Student: The target is a Bacteroidales protein containing a formylmethanofuran dehydrogenase subunit E domain, with this sequence: MIFDTFPHNPELYNEDLRPIVASAIEKYGREEWMAAVLTTEIHGHLGIYAIIGVKMGIKALEYLKAEKGDVYIKSFAGLKPPVSCMNDGLQVSTGATLGHGMIEAFYTDNPIPEAVFSTADDSVRIKLDDLVWNIIKGKINAAIINSGHYPHYWDYVRKLAVRYWEEMDRNTIFEIIKNG

The starting design is a 63-residue minibinder: SRRERLEKLVEKAVELFEEDEEEFFKFVYSVDEEDPEIGDSLAAWGEAKKYGSMSVEELFELL

In silico complex, binder last:
Amino acid sequence: MIFDTFPHNPELYNEDLRPIVASAIEKYGREEWMAAVLTTEIHGHLGIYAIIGVKMGIKALEYLKAEKGDVYIKSFAGLKPPVSCMNDGLQVSTGATLGHGMIEAFYTDNPIPEAVFSTADDSVRIKLDDLVWNIIKGKINAAIINSGHYPHYWDYVRKLAVRYWEEMDRNTIFEIIKNG
Amino acid sequence: SRRERLEKLVEKAVELFEEDEEEFFKFVYSVDEEDPEIGDSLAAWGEAKKYGSMSVEELFELL
Repeated sequence: MIFDTFPHNPELYNEDLRPIVASAIEKYGREEWMAAVLTTEIHGHLGIYAIIGVKMGIKALEYLKAEKGDVYIKSFAGLKPPVSCMNDGLQVSTGATLGHGMIEAFYTDNPIPEAVFSTADDSVRIKLDDLVWNIIKGKINAAIINSGHYPHYWDYVRKLAVRYWEEMDRNTIFEIIKNG
Repeated sequence: SRRERLEKLVEKAVELFEEDEEEFFKFVYSVDEEDPEIGDSLAAWGEAKKYGSMSVEELFELL
């Protein structure tokens, strides 16, 4: 790691993020915050599914009692946005990057926010809760229908992402499917 | 009252969904600007209706 201390001063962040820095760190910890910030910088914009990928990866490490770099990921999020944006969050939060050969994803016409996480001894399948996923799909559909004015679409998506980053708890938004 | 407002919102949302799904999602967008949590519940309900059903009673449970 390069940072002795990862930045937590709200003044170092964009105005819309400043109100959530302290609360998100208090609620979910510094590791999730760091992973979410780094994912967003790599991803190139603040994305809802990228943040979900961060939260899912950390949940997987906690469930498996694994450390970063210890898991292999099979992602069902596909290669087509917006759902495939989850793959960036999965990689950063777990250290299971494509460059390490520790994640696989494949093209599908039906991408889903779901992945299998494996260690040498155990595995877990995690998916986004159906109600939560329906919220996100419905909100995006609403934004698309109203987005004959493109700045409004991306502004709306960013507002949702900021809100959900703070509000979505990795201990409540996922279904854990045990199957070895 | 808040309950009376929710009942009117739900009545309008159900009517719009039955008449024109596109107008329903425009309504979700407008509600979301004032009350994002109500917007969440309406959005989830509309998506669930497309693939099966979530009852109006279940929508009230989200609200």

How does it sit?

Tutor: Mainly helices 2 and 3 lie against a helical patch of the target. Binder F25 and Y29 pack around target A142, while binder D32 and D40 form salt bridges with target K139. Every target residue we discuss is numbered above 130, so lower numbers mean the binder. All structures and outcomes here are computed, with no experiment behind them.

Student: What does the first trial, E22D/Y29F, do?

Tutor: Predicted binding is essentially unchanged, so the starting design remains the incumbent, our best so far. On helix 2, D22 still meets I145, and F29 keeps the tyrosine's contacts with A142, A143, N146 and Y156. The hydroxyl seems dispensable.

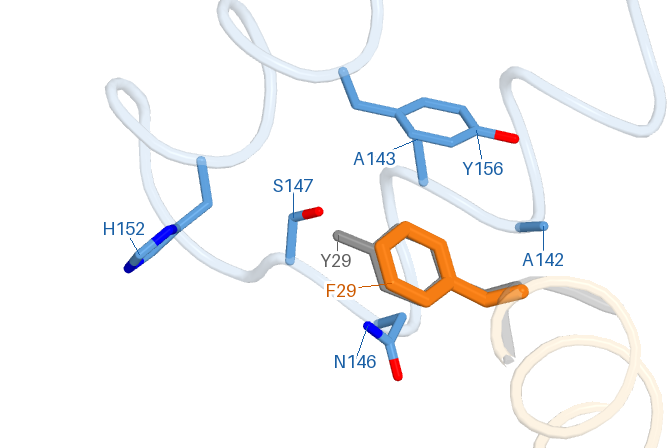
Y29F near A142, A143, N146 and Y156, with the old side chain gray, the new one orange and target residues blue. Each close-up shows one of several predicted models, with close polar atoms joined by dashes; the text goes by what most predictions agree on, which may be fewer bonds.

Student: And F25Y/Y29M?

Tutor: This pair is predicted to boost binding and becomes the incumbent. Y25 keeps the contacts with G138, N141, A142 and I145, adding a backbone hydrogen bond with N146. Flexible M29 covers the same residues as the old ring. Elsewhere, E47 gains a hydrogen bond to N141 and K26 leaves I145. Neither mutation can take sole credit.

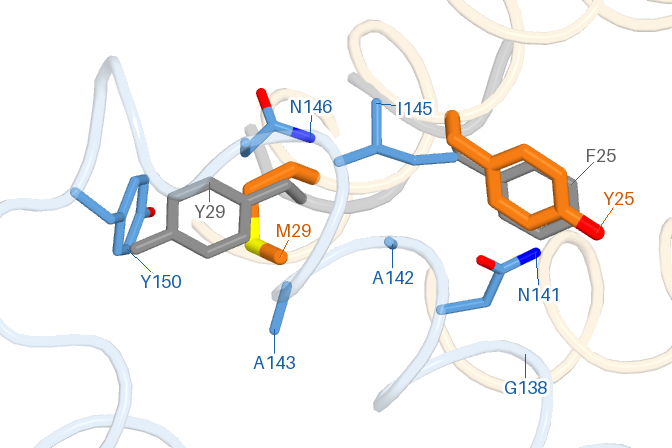
F25Y and Y29M beside N141, A142, I145 and N146.

Student: What about E33K/D40I?

Tutor: It is predicted to be severely damaging, with no reliable binding pose. E33 has no steady contact, but D40, on helix 3, forms salt bridges with K139 and R163 and a hydrogen bond to Y164. Isoleucine can do neither, making it the likelier cause.

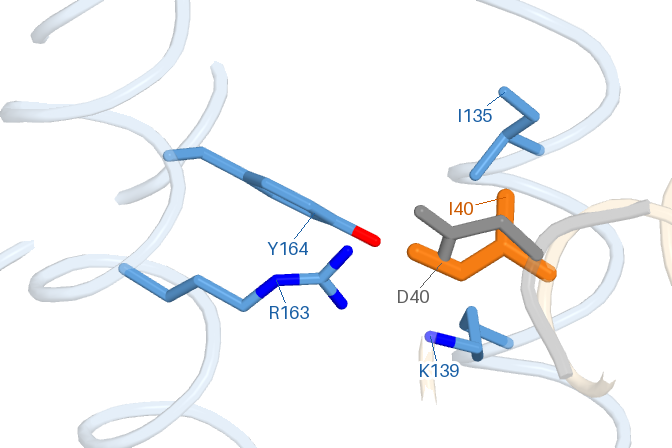
D40I laid onto the earlier pose, near K139, R163 and Y164.

Student: How does Y25R/E47D fare?

Tutor: Predicted binding is reduced, and the placement becomes uncertain. Arginine replaces a ring lying on A142 and I145 with a charged chain. On helix 3, the shorter aspartate may not reach N141 as E47 does.

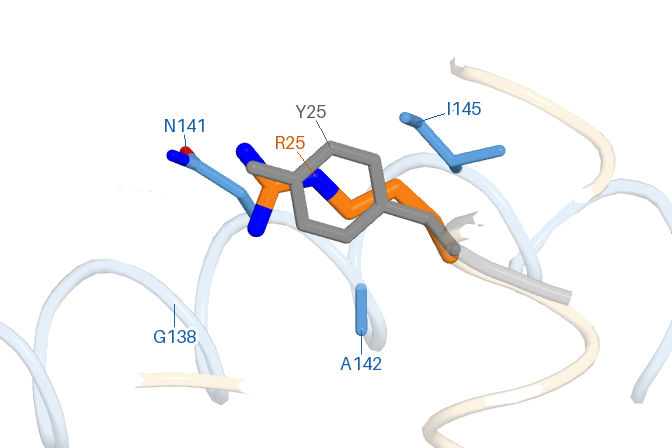
Y25R beside G138, N141, A142 and I145.

Student: And P36D/D40Q/A43Q?

Tutor: It is far inferior by the score and finds no convincing pose. P36 only grazes K139 and R163. However, Q40 lacks the charge for salt bridges, and Q43 may crowd the spot where alanine fits against G138 and K139.

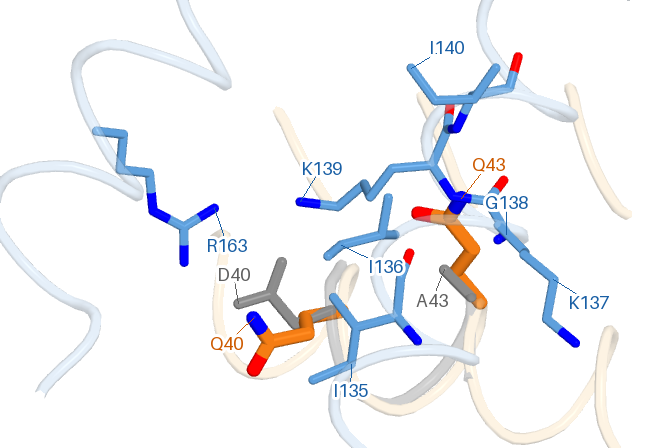
D40Q and A43Q laid onto the earlier pose, near I135, G138, K139 and R163.

Student: What happens with D32M/D40E?

Tutor: Predicted binding is sharply reduced, leaving no trustworthy pose. Methionine cannot reproduce D32's salt bridge with K139 or its hydrogen bond to Y156. E40 keeps its charge, though the extra length may misplace it.

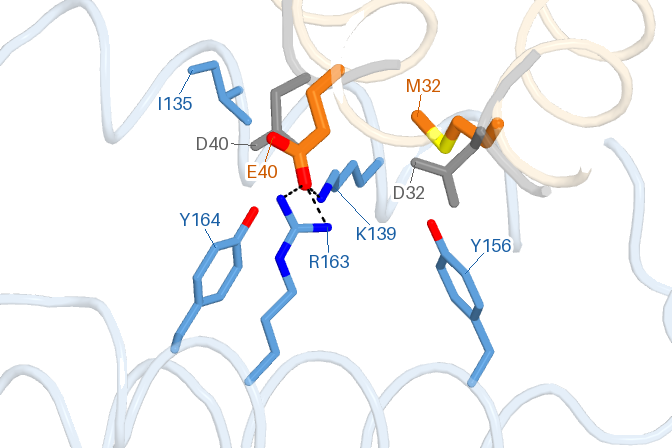
D32M and D40E among K139, Y156, R163 and Y164.

Student: And M29D/E37D?

Tutor: This is predicted to diminish binding greatly, and the pose is unresolved. E37 merely brushes R163, so suspicion falls on D29, which puts a short, charged group where methionine covers A142, A143 and Y156.

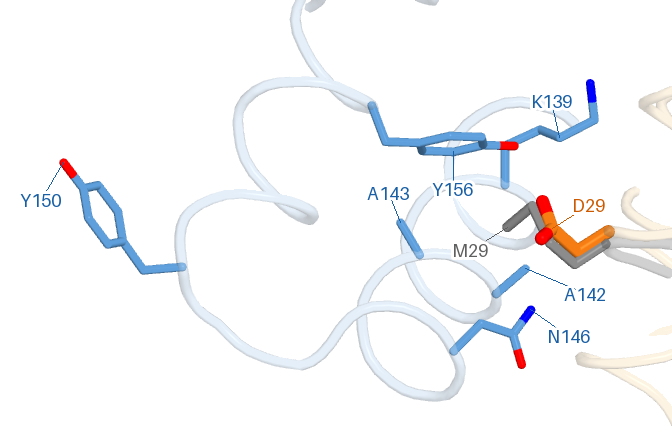
M29D facing A142, A143, N146 and Y156.

Student: What about Y25F/A44V?

Tutor: It is predicted to be very harmful, with no dependable pose. The starting design docks with F25, which points toward V44. A branched side chain may not fit where alanine meets N134 and I135.

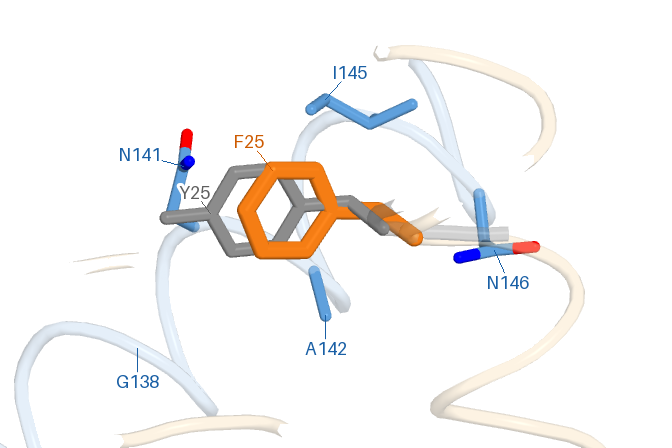
Y25F near N141, A142, I145 and N146.

Student: How does Y51Q/F60R do?

Tutor: It is superior by the score and becomes the incumbent. Neither old ring has a steady target contact. Q51, on helix 3, lightly touches N134 and K137, while R60, on helix 4, stays clear. Glutamine may suit that polar edge, but the contacts explain little.

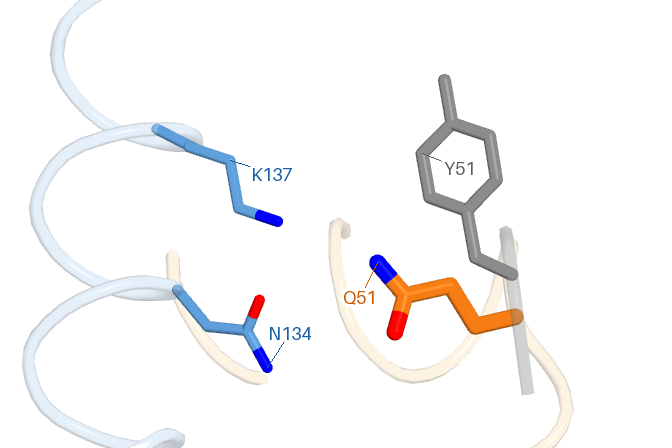
Y51Q near N134 and K137.

Student: And E37Q/S53N?

Tutor: Predicted binding is improved, so both are carried forward. Q37 brushes E167 as well as R163, and N53 sits in a loop without steady target contact. Removing a negative charge near E167 might help, yet D40 now lies close to that acid, so the cause is unclear.

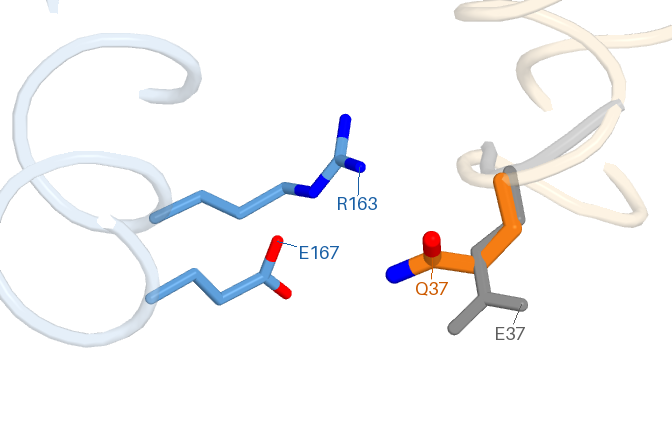
E37Q beside R163 and E167.

Student: What does E22D/Y25Q do?

Tutor: It is predicted to diminish binding. Q25 keeps the backbone hydrogen bond with N146 but loses G138 and N141, and E47's bond to N141 disappears. D22 loosens from I145. Since E22D appears tolerated in the first trial, the missing ring is the stronger suspect.

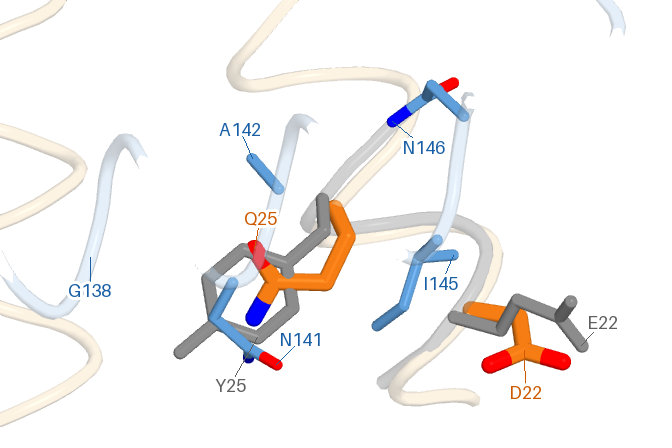
E22D and Y25Q near N141, A142, I145 and N146.

Student: And A43L/E47P?

Tutor: The pair is predicted to be highly damaging, and no credible pose emerges. Leucine probably overfills the space against G138 and K139. Proline gives up E47's hydrogen bond and may distort helix 3.

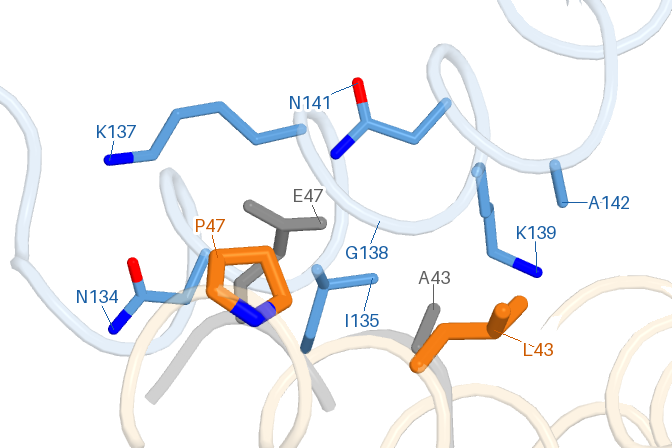
A43L and E47P facing K137, G138, K139 and N141.

Student: What about K26A/V28I?

Tutor: It is predicted to be harmless but no real gain, so the incumbent stays. A26 largely withdraws from N146, I28 meets K139 where valine meets A142, and E21 picks up I145. These helix 2 positions seem to have some latitude.

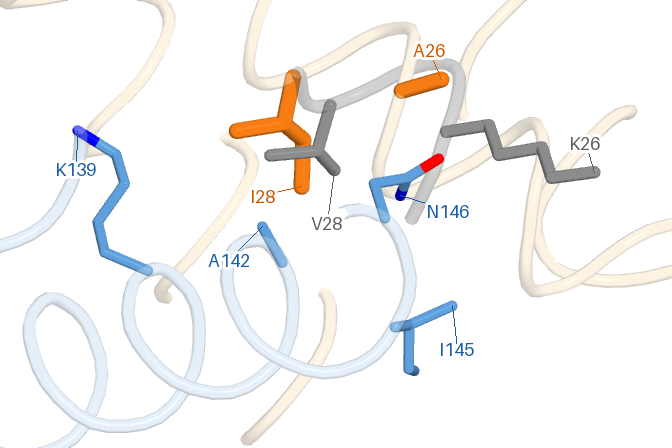
K26A and V28I near K139, A142, I145 and N146.

Student: And E15K/L42F/K49R?

Tutor: The trio is predicted to be advantageous and becomes the incumbent. Position 15 is on helix 1, the others on helix 3, and none steadily touches the target before or after. Y25 even loses G138, so contacts do not explain the gain.

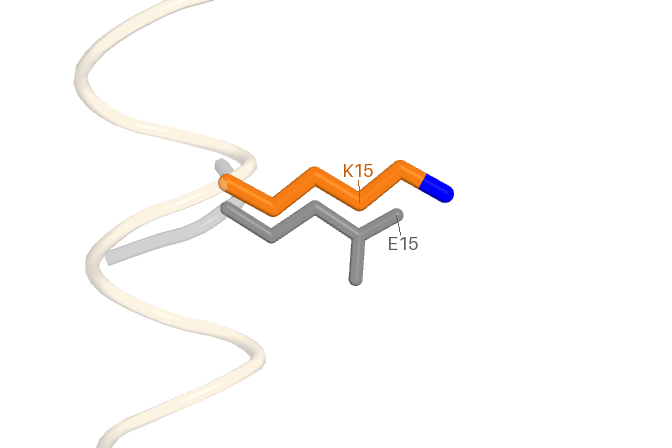
E15K, with no target residue close enough to be drawn.

Student: How does K26E/A44S/E47R fare?

Tutor: Predicted binding is greatly reduced. E26 presses closer to N146 and S44 retains alanine's contacts. R47, however, loses the bond to N141 and brings positive charge near K137, a plausible repulsion. V28 also leaves A142, and a hydrogen bond from Q51 to N134, present in the incumbent, is lost.

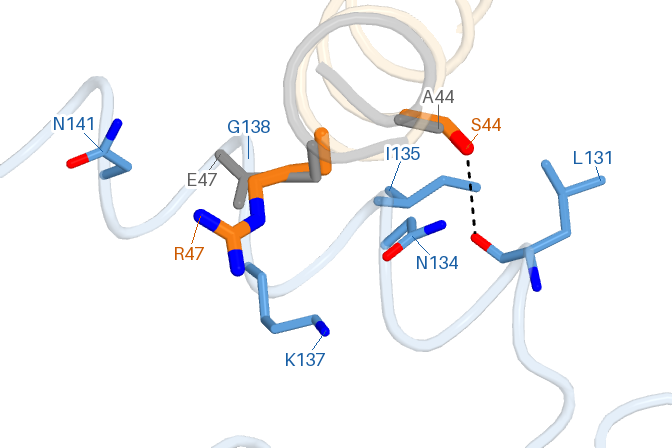
A44S and E47R near N134, I135, K137 and N141.

Student: And Y25H/M54W?

Tutor: It is much inferior by the score. H25 keeps tyrosine's contacts, including the backbone hydrogen bond, while W54, in the loop, packs against L131, which methionine only skims. The contacts leave this drop unexplained.

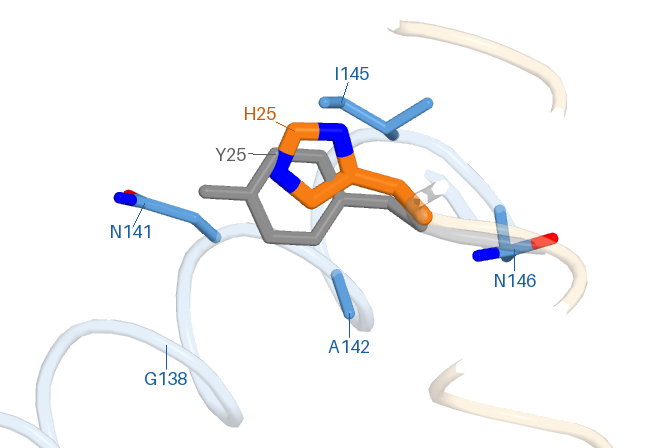
Y25H beside N141, A142, I145 and N146.

Student: What about G39W/E47M?

Tutor: It is predicted to diminish binding severely, with no reliable placement. G39, on helix 3, just touches K139 and may leave no room for tryptophan. M47 also lacks the carboxylate that bonds to N141.

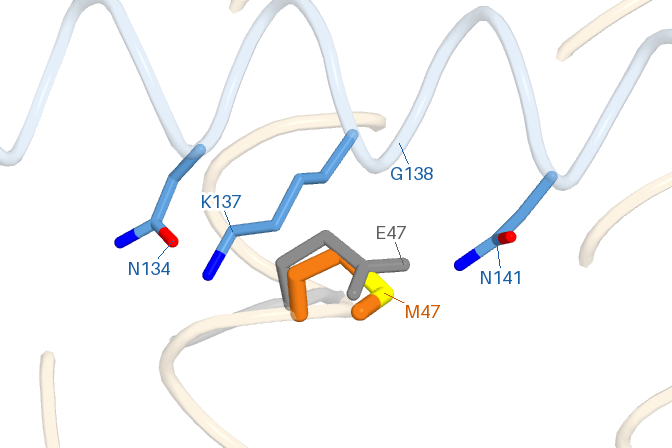
E47M laid onto the earlier pose, near N134, K137, G138 and N141.

Student: And Y25F/Q37L?

Tutor: This is predicted to be harmful. F25 regains G138 but loses the backbone hydrogen bond with N146. L37 still skims R163 but leaves E167, and Q51's bond to N134 goes. The loss of polar interactions may be responsible.

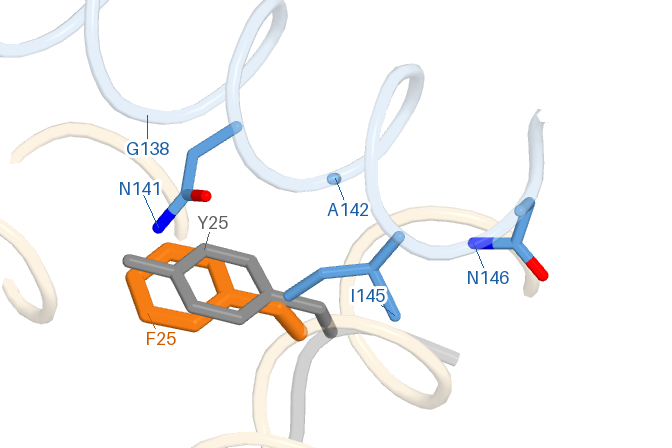
Y25F among G138, N141, A142, I145 and N146.

Student: Which design is best overall?

Tutor: The one carrying F25Y/Y29M, Y51Q/F60R, E37Q/S53N and E15K/L42F/K49R. It is far superior to the start by the score, with a confidently predicted interface: SRRERLEKLVEKAVKLFEEDEEEFYKFVMSVDEEDPQIGDSFAAWGEARKQGNMSVEELRELL

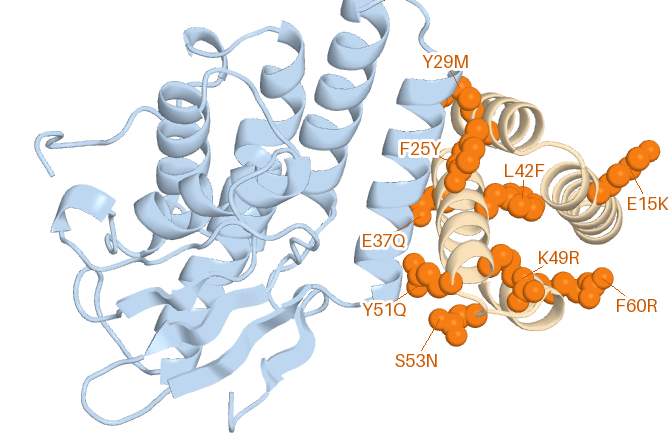
The whole final complex, with the target pale blue, the binder pale orange and side chains that differ from the start as orange spheres.

Student: So what does this target want from a binder?

Tutor: Mutations always come in groups here, so single-position lessons are inferences. On helix 2, the predictions favor tyrosine at 25 against N141, A142 and I145, and a largely nonpolar side chain such as methionine at 29 over A142, A143 and Y156. They favor aspartates at 32 and 40, which share K139, with D40 also engaging R163 and Y164.

Along helix 3, they favor small alanines at 43 and 44, glutamate at 47 bonding to N141, and glutamine at 51 beside N134. V28 and L62 add packing against A142 and L131.

They argue against removing the acids at 32 and 40, placing charge at 25 or 29, adding bulk at 39, 43 or 44, and putting a positive residue at 47, next to the target's K137.